A binder for this site on aldoketomutase faces a mixed surface. Acidic side chains lie among nonpolar ones, across helices, strands and loops, and covering the nonpolar groups risks cutting charges and backbone groups off from water without giving them new partners. The binder here is a nanobody of 124 residues. Every structure and outcome below comes from computation, and none has been measured.

Target sequence: MSFKMIHENYNVSDLDKSIKFYNDALDLHEVRRKTTDDFIIAYLSNDSSDFELELTWLKEHPQAYDLGECEFHLAFKADDYKAAHKKHEEMGCICFENPEMGIYFIEDPDGYWLEILP

Starting nanobody: QVQLQESGGGLVQAGGSLKLSCTASGLTFSKVASGWFRQIARKKREFVASINRRTGYTNYLDSVKGRFIISRDDAKNTLYLQMNSLKPEDTAVYYCAASLGAYFGRSEEDVAYWGQGTQVTVSS

This is the structural model for those sequences.
């Protein structure tokens, strides 16, 4: 018996803004969507994996989320690390760098951390 | 009500320095993304520098990198821009800015609050 990791979910305050961010910063695009009167879930992915990032918007939670200590992150491997870094620098979304490990982090519109590795 | 007020602008010779300050009421700089824009003539305001609300990570327009230093004093709720090695092309109105998002985007359309602006004029 085995298990497959299939998605991670982030609740977001502005769905369209978040979708644009993930498209611009990480080349993720919406592959499907679930819409009800009470919520919208957008599922983002790209050609490199069948893993999906779920962006959930709740009608009854329009305000920003408190992410607590935010001691979690999702990691992405960049095929061109230098170009990625320049892009993210120009977007203004870099929030932390660890030059000793050769990685940096970007922050999405809601404050979720995304690790960028070579 | 949110108000941002800049000070420290003026006339300076090329190669000189100025330090801009921005005080805020109605918001706390350590809880919002903040930074500086400038407007040259009647062009769109362009991003100059930003400082991350949580980590203090700084970001700069390429043409000012190494010459300008953004900083924040949380005890005084004040944002600063130290401008060194000033050039005539740095002549602009400088605006303190804050965003409601987690990071400070480089587009003026992402800014939620603007200061009134302070003139910096660099003569040759």
């Amino acid at each position: 018996m085995s298990f497959k990791m299939i998605h991670e979910n982030y609740n977001v305050s502005d769905l369209d803004k978040s979708i644009k961010f993930y498209n611009d910063a990480l080349d993720l695009h919406e592959v499907r969507r679930k819409t009800t009167d009470d919520f919208i879930i957008a599922y983002l992915s790209n050609d490199s994996s069948d893993f999906e990032l779920e962006l959930t918007w709740l009608k009854e939670h329009p305000q920003a989320y408190d992410l607590g200590e935010c001691e979690f992150h999702l990691a992405f491997k960049a095929d061109d690390y230098k170009a990625a870094h320049k892009k993210h620098e120009e977007m203004g979304c870099i929030c932390f760098e660890n030059p000793e490990m050769g990685i940096y982090f970007i922050e999405d519109p809601d404050g979720y951390w995304l690790e960028i590795l070579p | 009500q949110v108000q941002l007020q800049e000070s420290g602008g003026g006339l300076v010779q090329a190669g000189g320095s100025l330090k801009l300050s921005c005080t805020a009421s109605g918001l706390t700089f350590s809880k919002v993304a903040s930074g500086w824009f400038r407007q040259i003539a009647r062009k769109k305001r362009e991003f100059v520098a930003s400082i991350n609300r949580r980590t203090g990570y700084t970001n700069y327009l390429d043409s000012v990198k190494g010459r300008f230093i953004i900083s924040r004093d949380d005890a005084k709720n004040t944002l600063y821009l130290q401008m060194n090695s000033l050039k005539p092309e740095d002549t602009a109105v400088y605006y303190c800015a804050a965003s409601l998002g987690a990071y400070f985007g480089r587009s003026e359309e992402d800014v939620a609050y603007w200061g009134q602006g302070t003139q910096v004029t660099v003569s040759s």

Residues are numbered sequentially along each chain, with no antibody scheme. Replacements are always in the nanobody, and each variant is compared with the parent, the best design up to that point.

Y103V is predicted to be severely damaging. In the parent, Tyr103 of CDR3 rests against the target's Phe21, Gly92, Cys93, Asp108 and Pro109, whereas the valine variant cannot be docked with confidence. A short, branched side chain probably cannot span the patch that the aromatic ring covers.

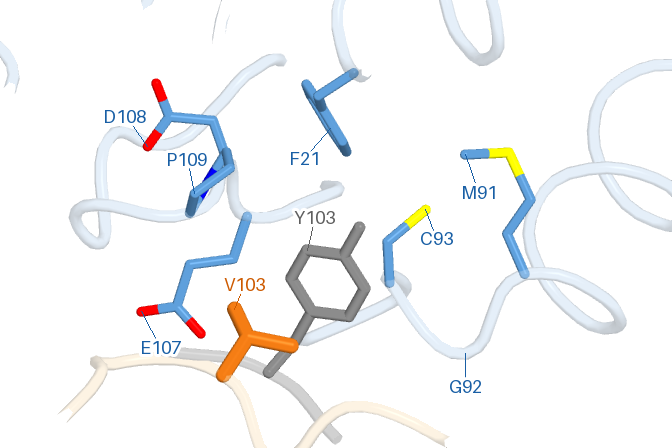
Y103V near the target's Phe21, Cys93 and Pro109, with the old side chain gray, the new one orange and target residues blue. Only one of the repeated predictions is pictured each time, with dashes for its possible hydrogen bonds; the discussion ignores those that don't recur across predictions.

L100D is predicted to be tolerated, with little change either way. Neither leucine nor aspartate makes a persistent contact from this CDR3 position, which may be why the new charge matters so little. The parent is kept.

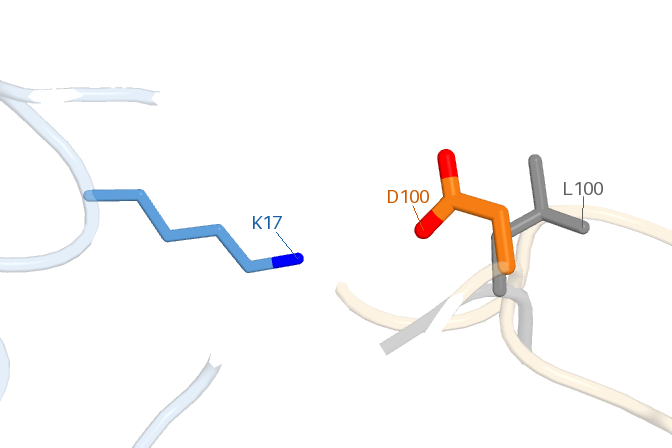
L100D and the target's Lys17.

R106E is strongly disfavored by the calculation. Arg106 of CDR3 hydrogen-bonds to the backbone of the target's Glu89 and Glu90 and leans on Glu90, but with glutamate no reliable complex emerges. Glutamate cannot donate those hydrogen bonds, and its charge is likely to be repelled by this acidic stretch of helix.

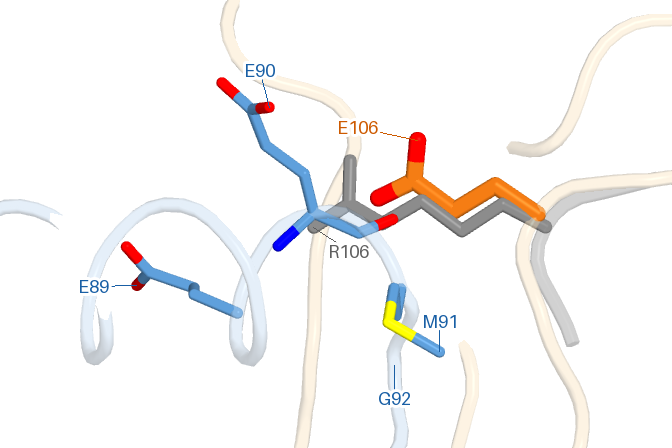
R106E beside the target's Glu89, Glu90, Met91 and Gly92.

A102L is predicted to impair binding. The small Ala102 of CDR3 sits against the target's Glu107 and Pro109, and the leucine variant has no well-defined placement. The loop probably approaches too closely here to admit a larger side chain.

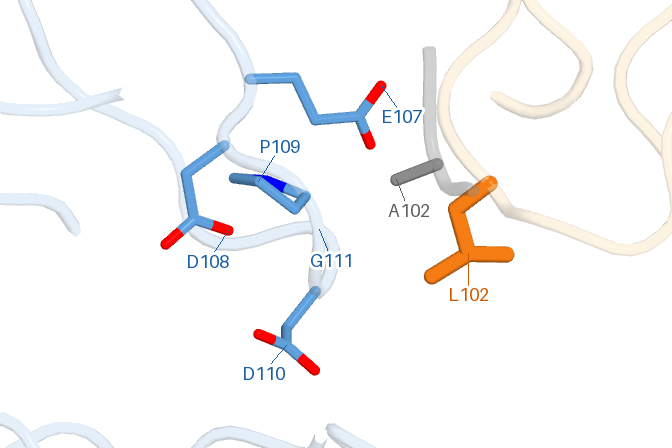
A102L against the target's segment from Glu107 to Gly111.

With G105P, the modelled interface is essentially unchanged. Gly105 only grazes the target's Met91, and proline makes no lasting contact. CDR3 seems to accept a stiffer backbone here without benefiting, so glycine stays.

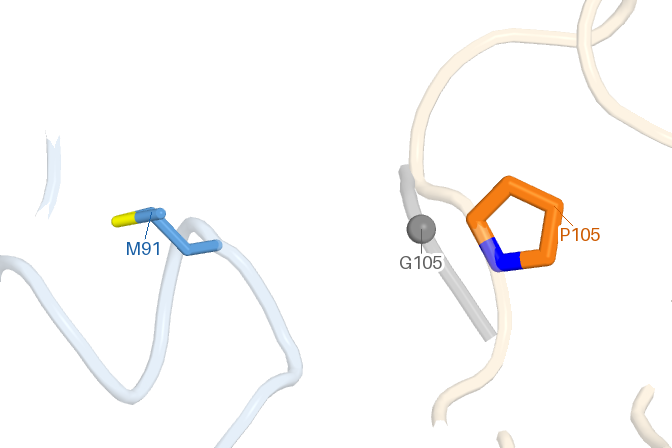
G105P and the target's Met91.

T55Y is predicted to diminish binding sharply. Thr55 of CDR2 hydrogen-bonds to the backbone of the target's Cys95 and nestles against Cys95 and Trp113. With tyrosine, the docking becomes uncertain. Both residues carry a hydroxyl, but tyrosine holds it much farther out, on a ring that is probably too bulky for this spot.

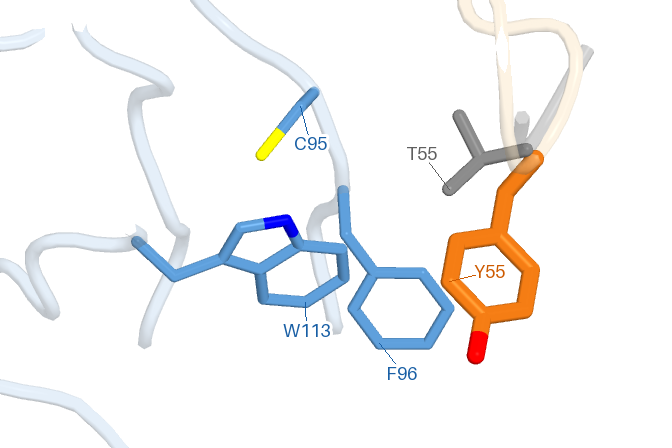
T55Y near the target's Cys95, Phe96 and Trp113.

V32T is predicted to be advantageous. This CDR1 position has no stable contact with the target before or after, so contacts do not explain the gain. Exchanging a methyl for a hydroxyl keeps nearly the same shape and may affect how the loop settles. This variant becomes the parent.

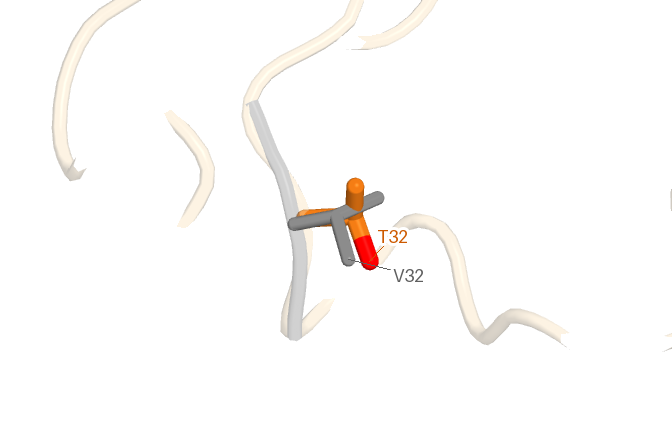
V32T, with no target residue close enough to draw.

With F29L, the modelled interface deteriorates. Neither residue engages the target from this CDR1 position, yet the nanobody's Thr55 stops packing against the target's Cys95. The phenylalanine may support the binding loops from within, so that shrinking it disturbs CDR2.

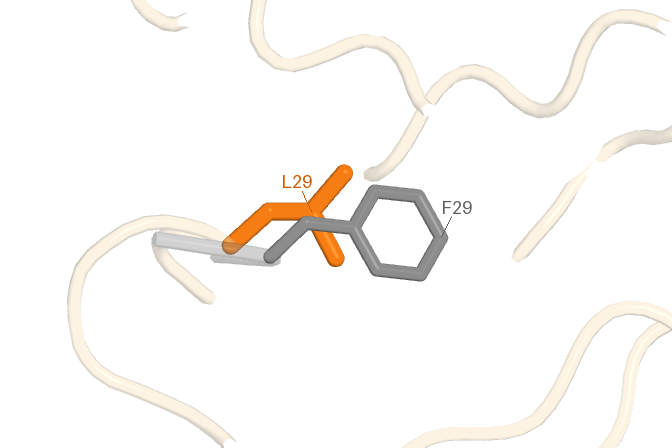
F29L, with no target residue near enough to show.

R54K together with R106F is predicted to impair binding greatly. In the parent, Arg54 of CDR2 only brushes the target's Glu69, Cys70 and Glu107, while Arg106 bonds to the helix backbone. The variant yields no trustworthy arrangement. Phenylalanine's inability to donate hydrogen bonds is a plausible cause, although the replacements are not tested separately.

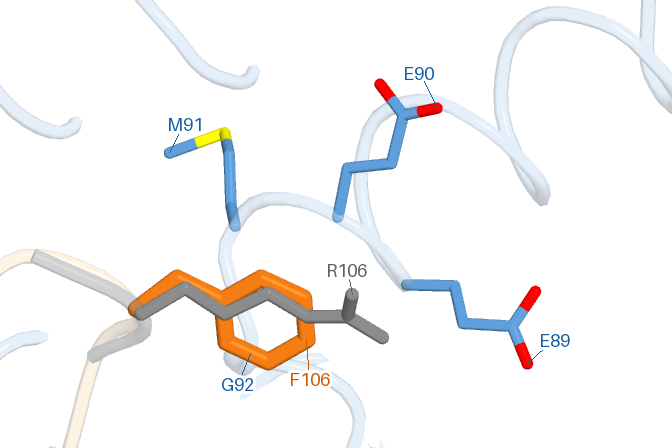
R106F beside the target's Glu89, Glu90, Met91 and Gly92.

A33P together with G101Q is predicted to boost binding. Position 33 in CDR1 remains without a steady contact. In CDR3, Gly101 merely skims the target's Lys17 and Pro109, whereas Gln101 packs against Pro109, and the nanobody's Arg106 now also lies against the target's Met91 and Gly92. Glutamine adds contact surface and proline may stiffen its loop, but the credit cannot be divided. Both join Thr32 in the new parent.

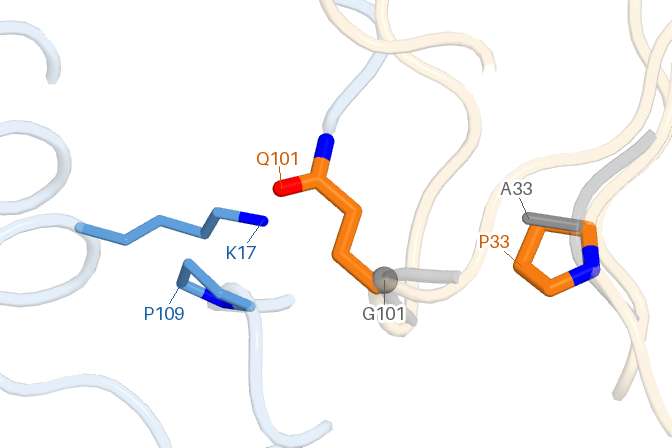
G101Q and A33P, with the target's Lys17 and Pro109.

Y57M is disfavored by the calculation. Methionine preserves this CDR2 position's packing against the target's Ile94, Cys95 and Glu97, but loses tyrosine's hydrogen bond to Glu97. The nanobody's Asn52 also stops packing on the target's Cys95, and its Arg106 on Met91 and Gly92. Nonpolar contact alone appears to be a poor substitute for a rigid ring with a polar tip.

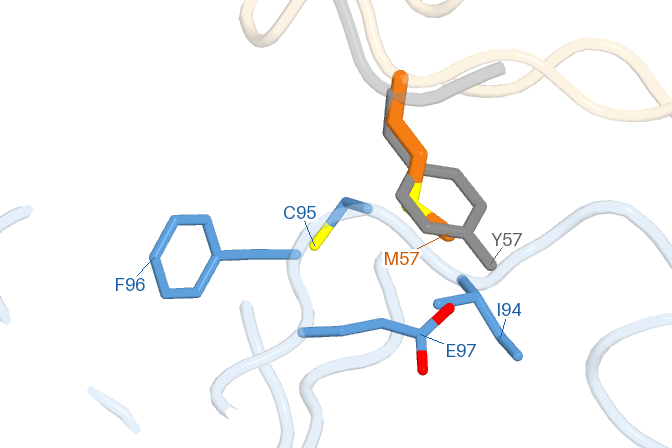
Y57M along the target's Ile94, Cys95, Phe96 and Glu97.

A102S together with E108P is predicted to be damaging. By now the nanobody's Ala102 makes a backbone-to-backbone hydrogen bond with the target's Pro109 and packs against Asp110. Serine keeps that bond and adds bonds to the backbone of the target's Asp108, Pro109 and Gly111, but gives up the packing. The nanobody's own position 108, in CDR3, makes no steady contact as either residue, while its Arg106 loses its packing on the target's Met91 and Gly92. Either replacement could be responsible, and extra hydrogen bonds evidently do not guarantee a better prediction.

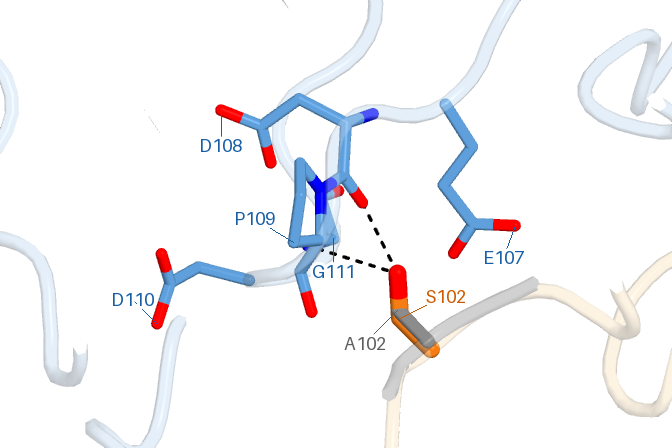
A102S against the target's segment from Glu107 to Gly111.

With T55E, the modelled interface deteriorates badly. Glutamate touches the target's Phe96 and Trp113 but loses threonine's hydrogen bond and packing at Cys95. The nanobody's Asn52 also loses its hold on the target's Cys95 and Glu107, and its Arg106 no longer rests on Met91. As with tyrosine, a longer side chain seems unable to reproduce the close fit of threonine, and here it also brings negative charge to an acidic surface.

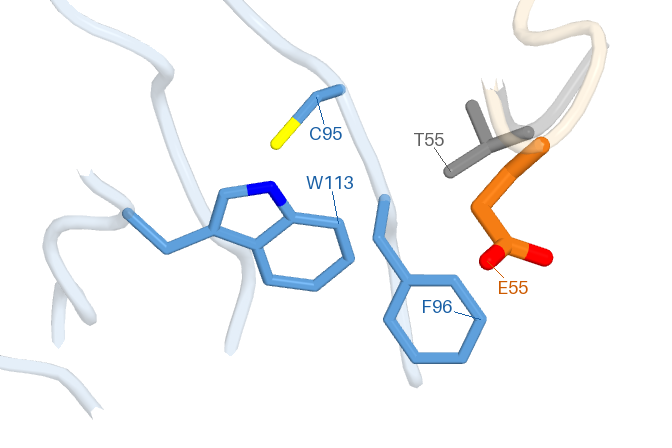
T55E near the target's Cys95, Phe96 and Trp113.

R54N is predicted to be tolerated but brings no gain. Arg54 makes only glancing contact with the target's Glu69, Cys70, Glu107, Gly111 and Trp113, and asparagine just reaches Glu107. A positive charge apparently contributes little here, despite the nearby acids. The parent keeps its arginine.

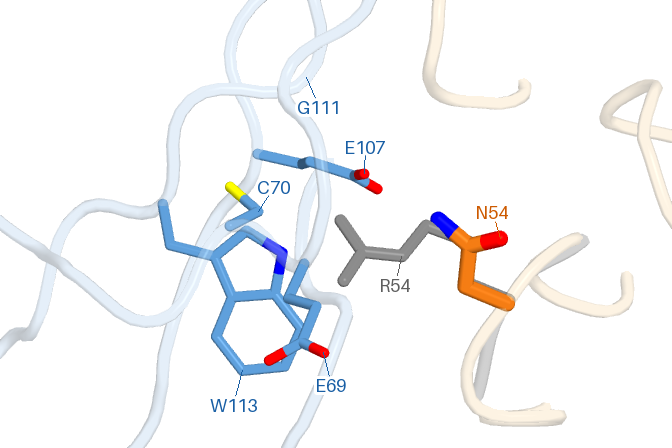
R54N with the target's Glu69, Cys70, Glu107, Gly111 and Trp113.

R54Y together with R106Y is heavily disfavored by the calculation. Tyr54 has no persistent contact. Tyr106 still packs against the target's Glu90 and Met91, but lacks arginine's hydrogen bond to the Glu89 backbone and its contact with Gly92. Since position 54 accepts asparagine and every variant lacking Arg106 fares much worse, position 106 is the likelier cause, though a cost from Tyr54 cannot be excluded.

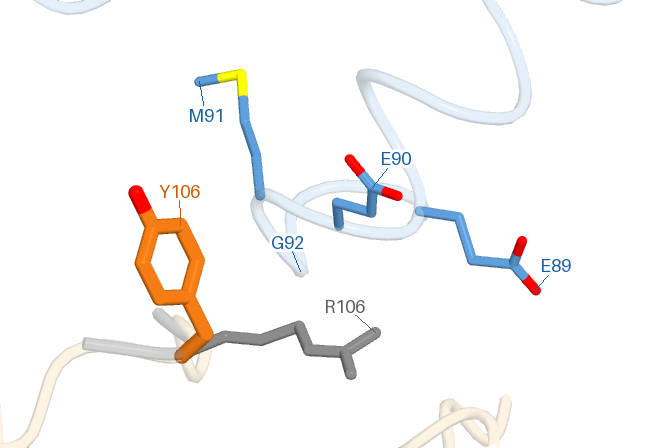
R106Y beside the target's Glu89, Glu90, Met91 and Gly92.

L100D, now made in a parent carrying Thr32, Pro33 and Gln101, is predicted to improve binding. Leucine has no steady contact, whereas aspartate comes just within reach of the target's Lys17. Weak attraction between the charges is possible, but so faint a contact explains little. The same replacement was neutral earlier, so its value may depend on its neighbors. Asp100 is carried forward.

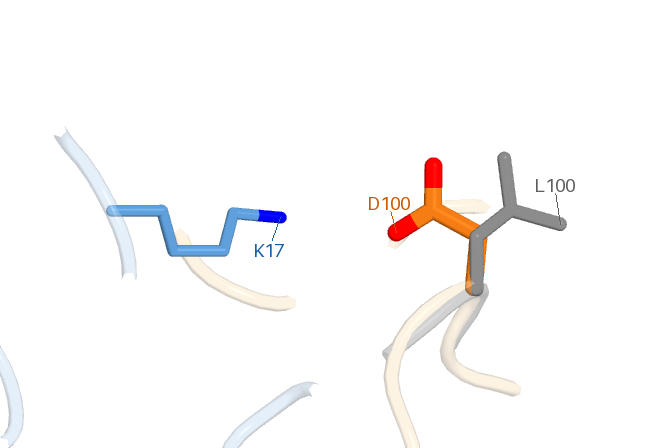
L100D in the updated parent, with the target's Lys17.

D100G is predicted to diminish binding. Glycine and aspartate both only graze the target's Lys17, so the contacts do not distinguish them. Losing the charge or loosening CDR3 could account for the decline, and aspartate is kept.

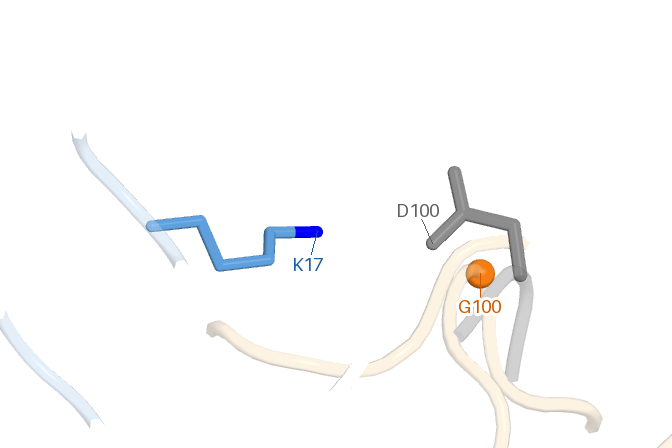
D100G and the target's Lys17.

The best design overall carries V32T, A33P, L100D and G101Q. It is predicted to bind far better than the starting nanobody, although confidence in its modelled interface is only moderate.

Final nanobody: QVQLQESGGGLVQAGGSLKLSCTASGLTFSKTPSGWFRQIARKKREFVASINRRTGYTNYLDSVKGRFIISRDDAKNTLYLQMNSLKPEDTAVYYCAASDQAYFGRSEEDVAYWGQGTQVTVSS

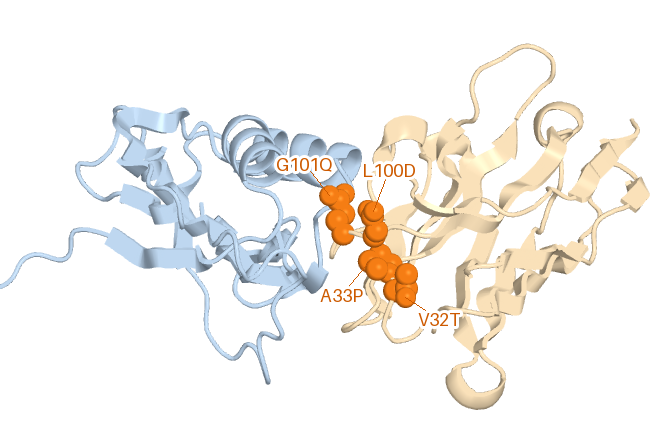
The whole final complex, with the target pale blue, the nanobody pale orange and side chains that differ from the start as orange spheres.

The predictions favor a binder that holds this target through CDR2 and CDR3. In CDR3, that means a broad aromatic ring at 103 over the target's Phe21, Cys93 and Pro109, a small alanine at 102 against the Pro109 loop, and arginine at 106 to bond to the Glu89 backbone. In CDR2, it means a compact threonine at 55 for the target's Cys95 backbone, and tyrosine at 57 to combine packing with a hydrogen bond to Glu97. The nanobody's Asn52 and Arg53 engage the target's Glu107, and its framework Asp62 and Lys65 form salt bridges with Lys86 and Glu89 respectively, though none of these positions is varied.

Around that core, the calculation prefers Phe29, Thr32, the pairing of Pro33 with Gln101, and Asp100 in their company, while positions 54 and 105 show some latitude. It counts against extra bulk at 55 or 102, acidic residues at 55 or 106, and giving up Tyr57, Tyr103 or Arg106. The predicted gains come from the edge of the interface and the loops behind it, with the central side chains left in place.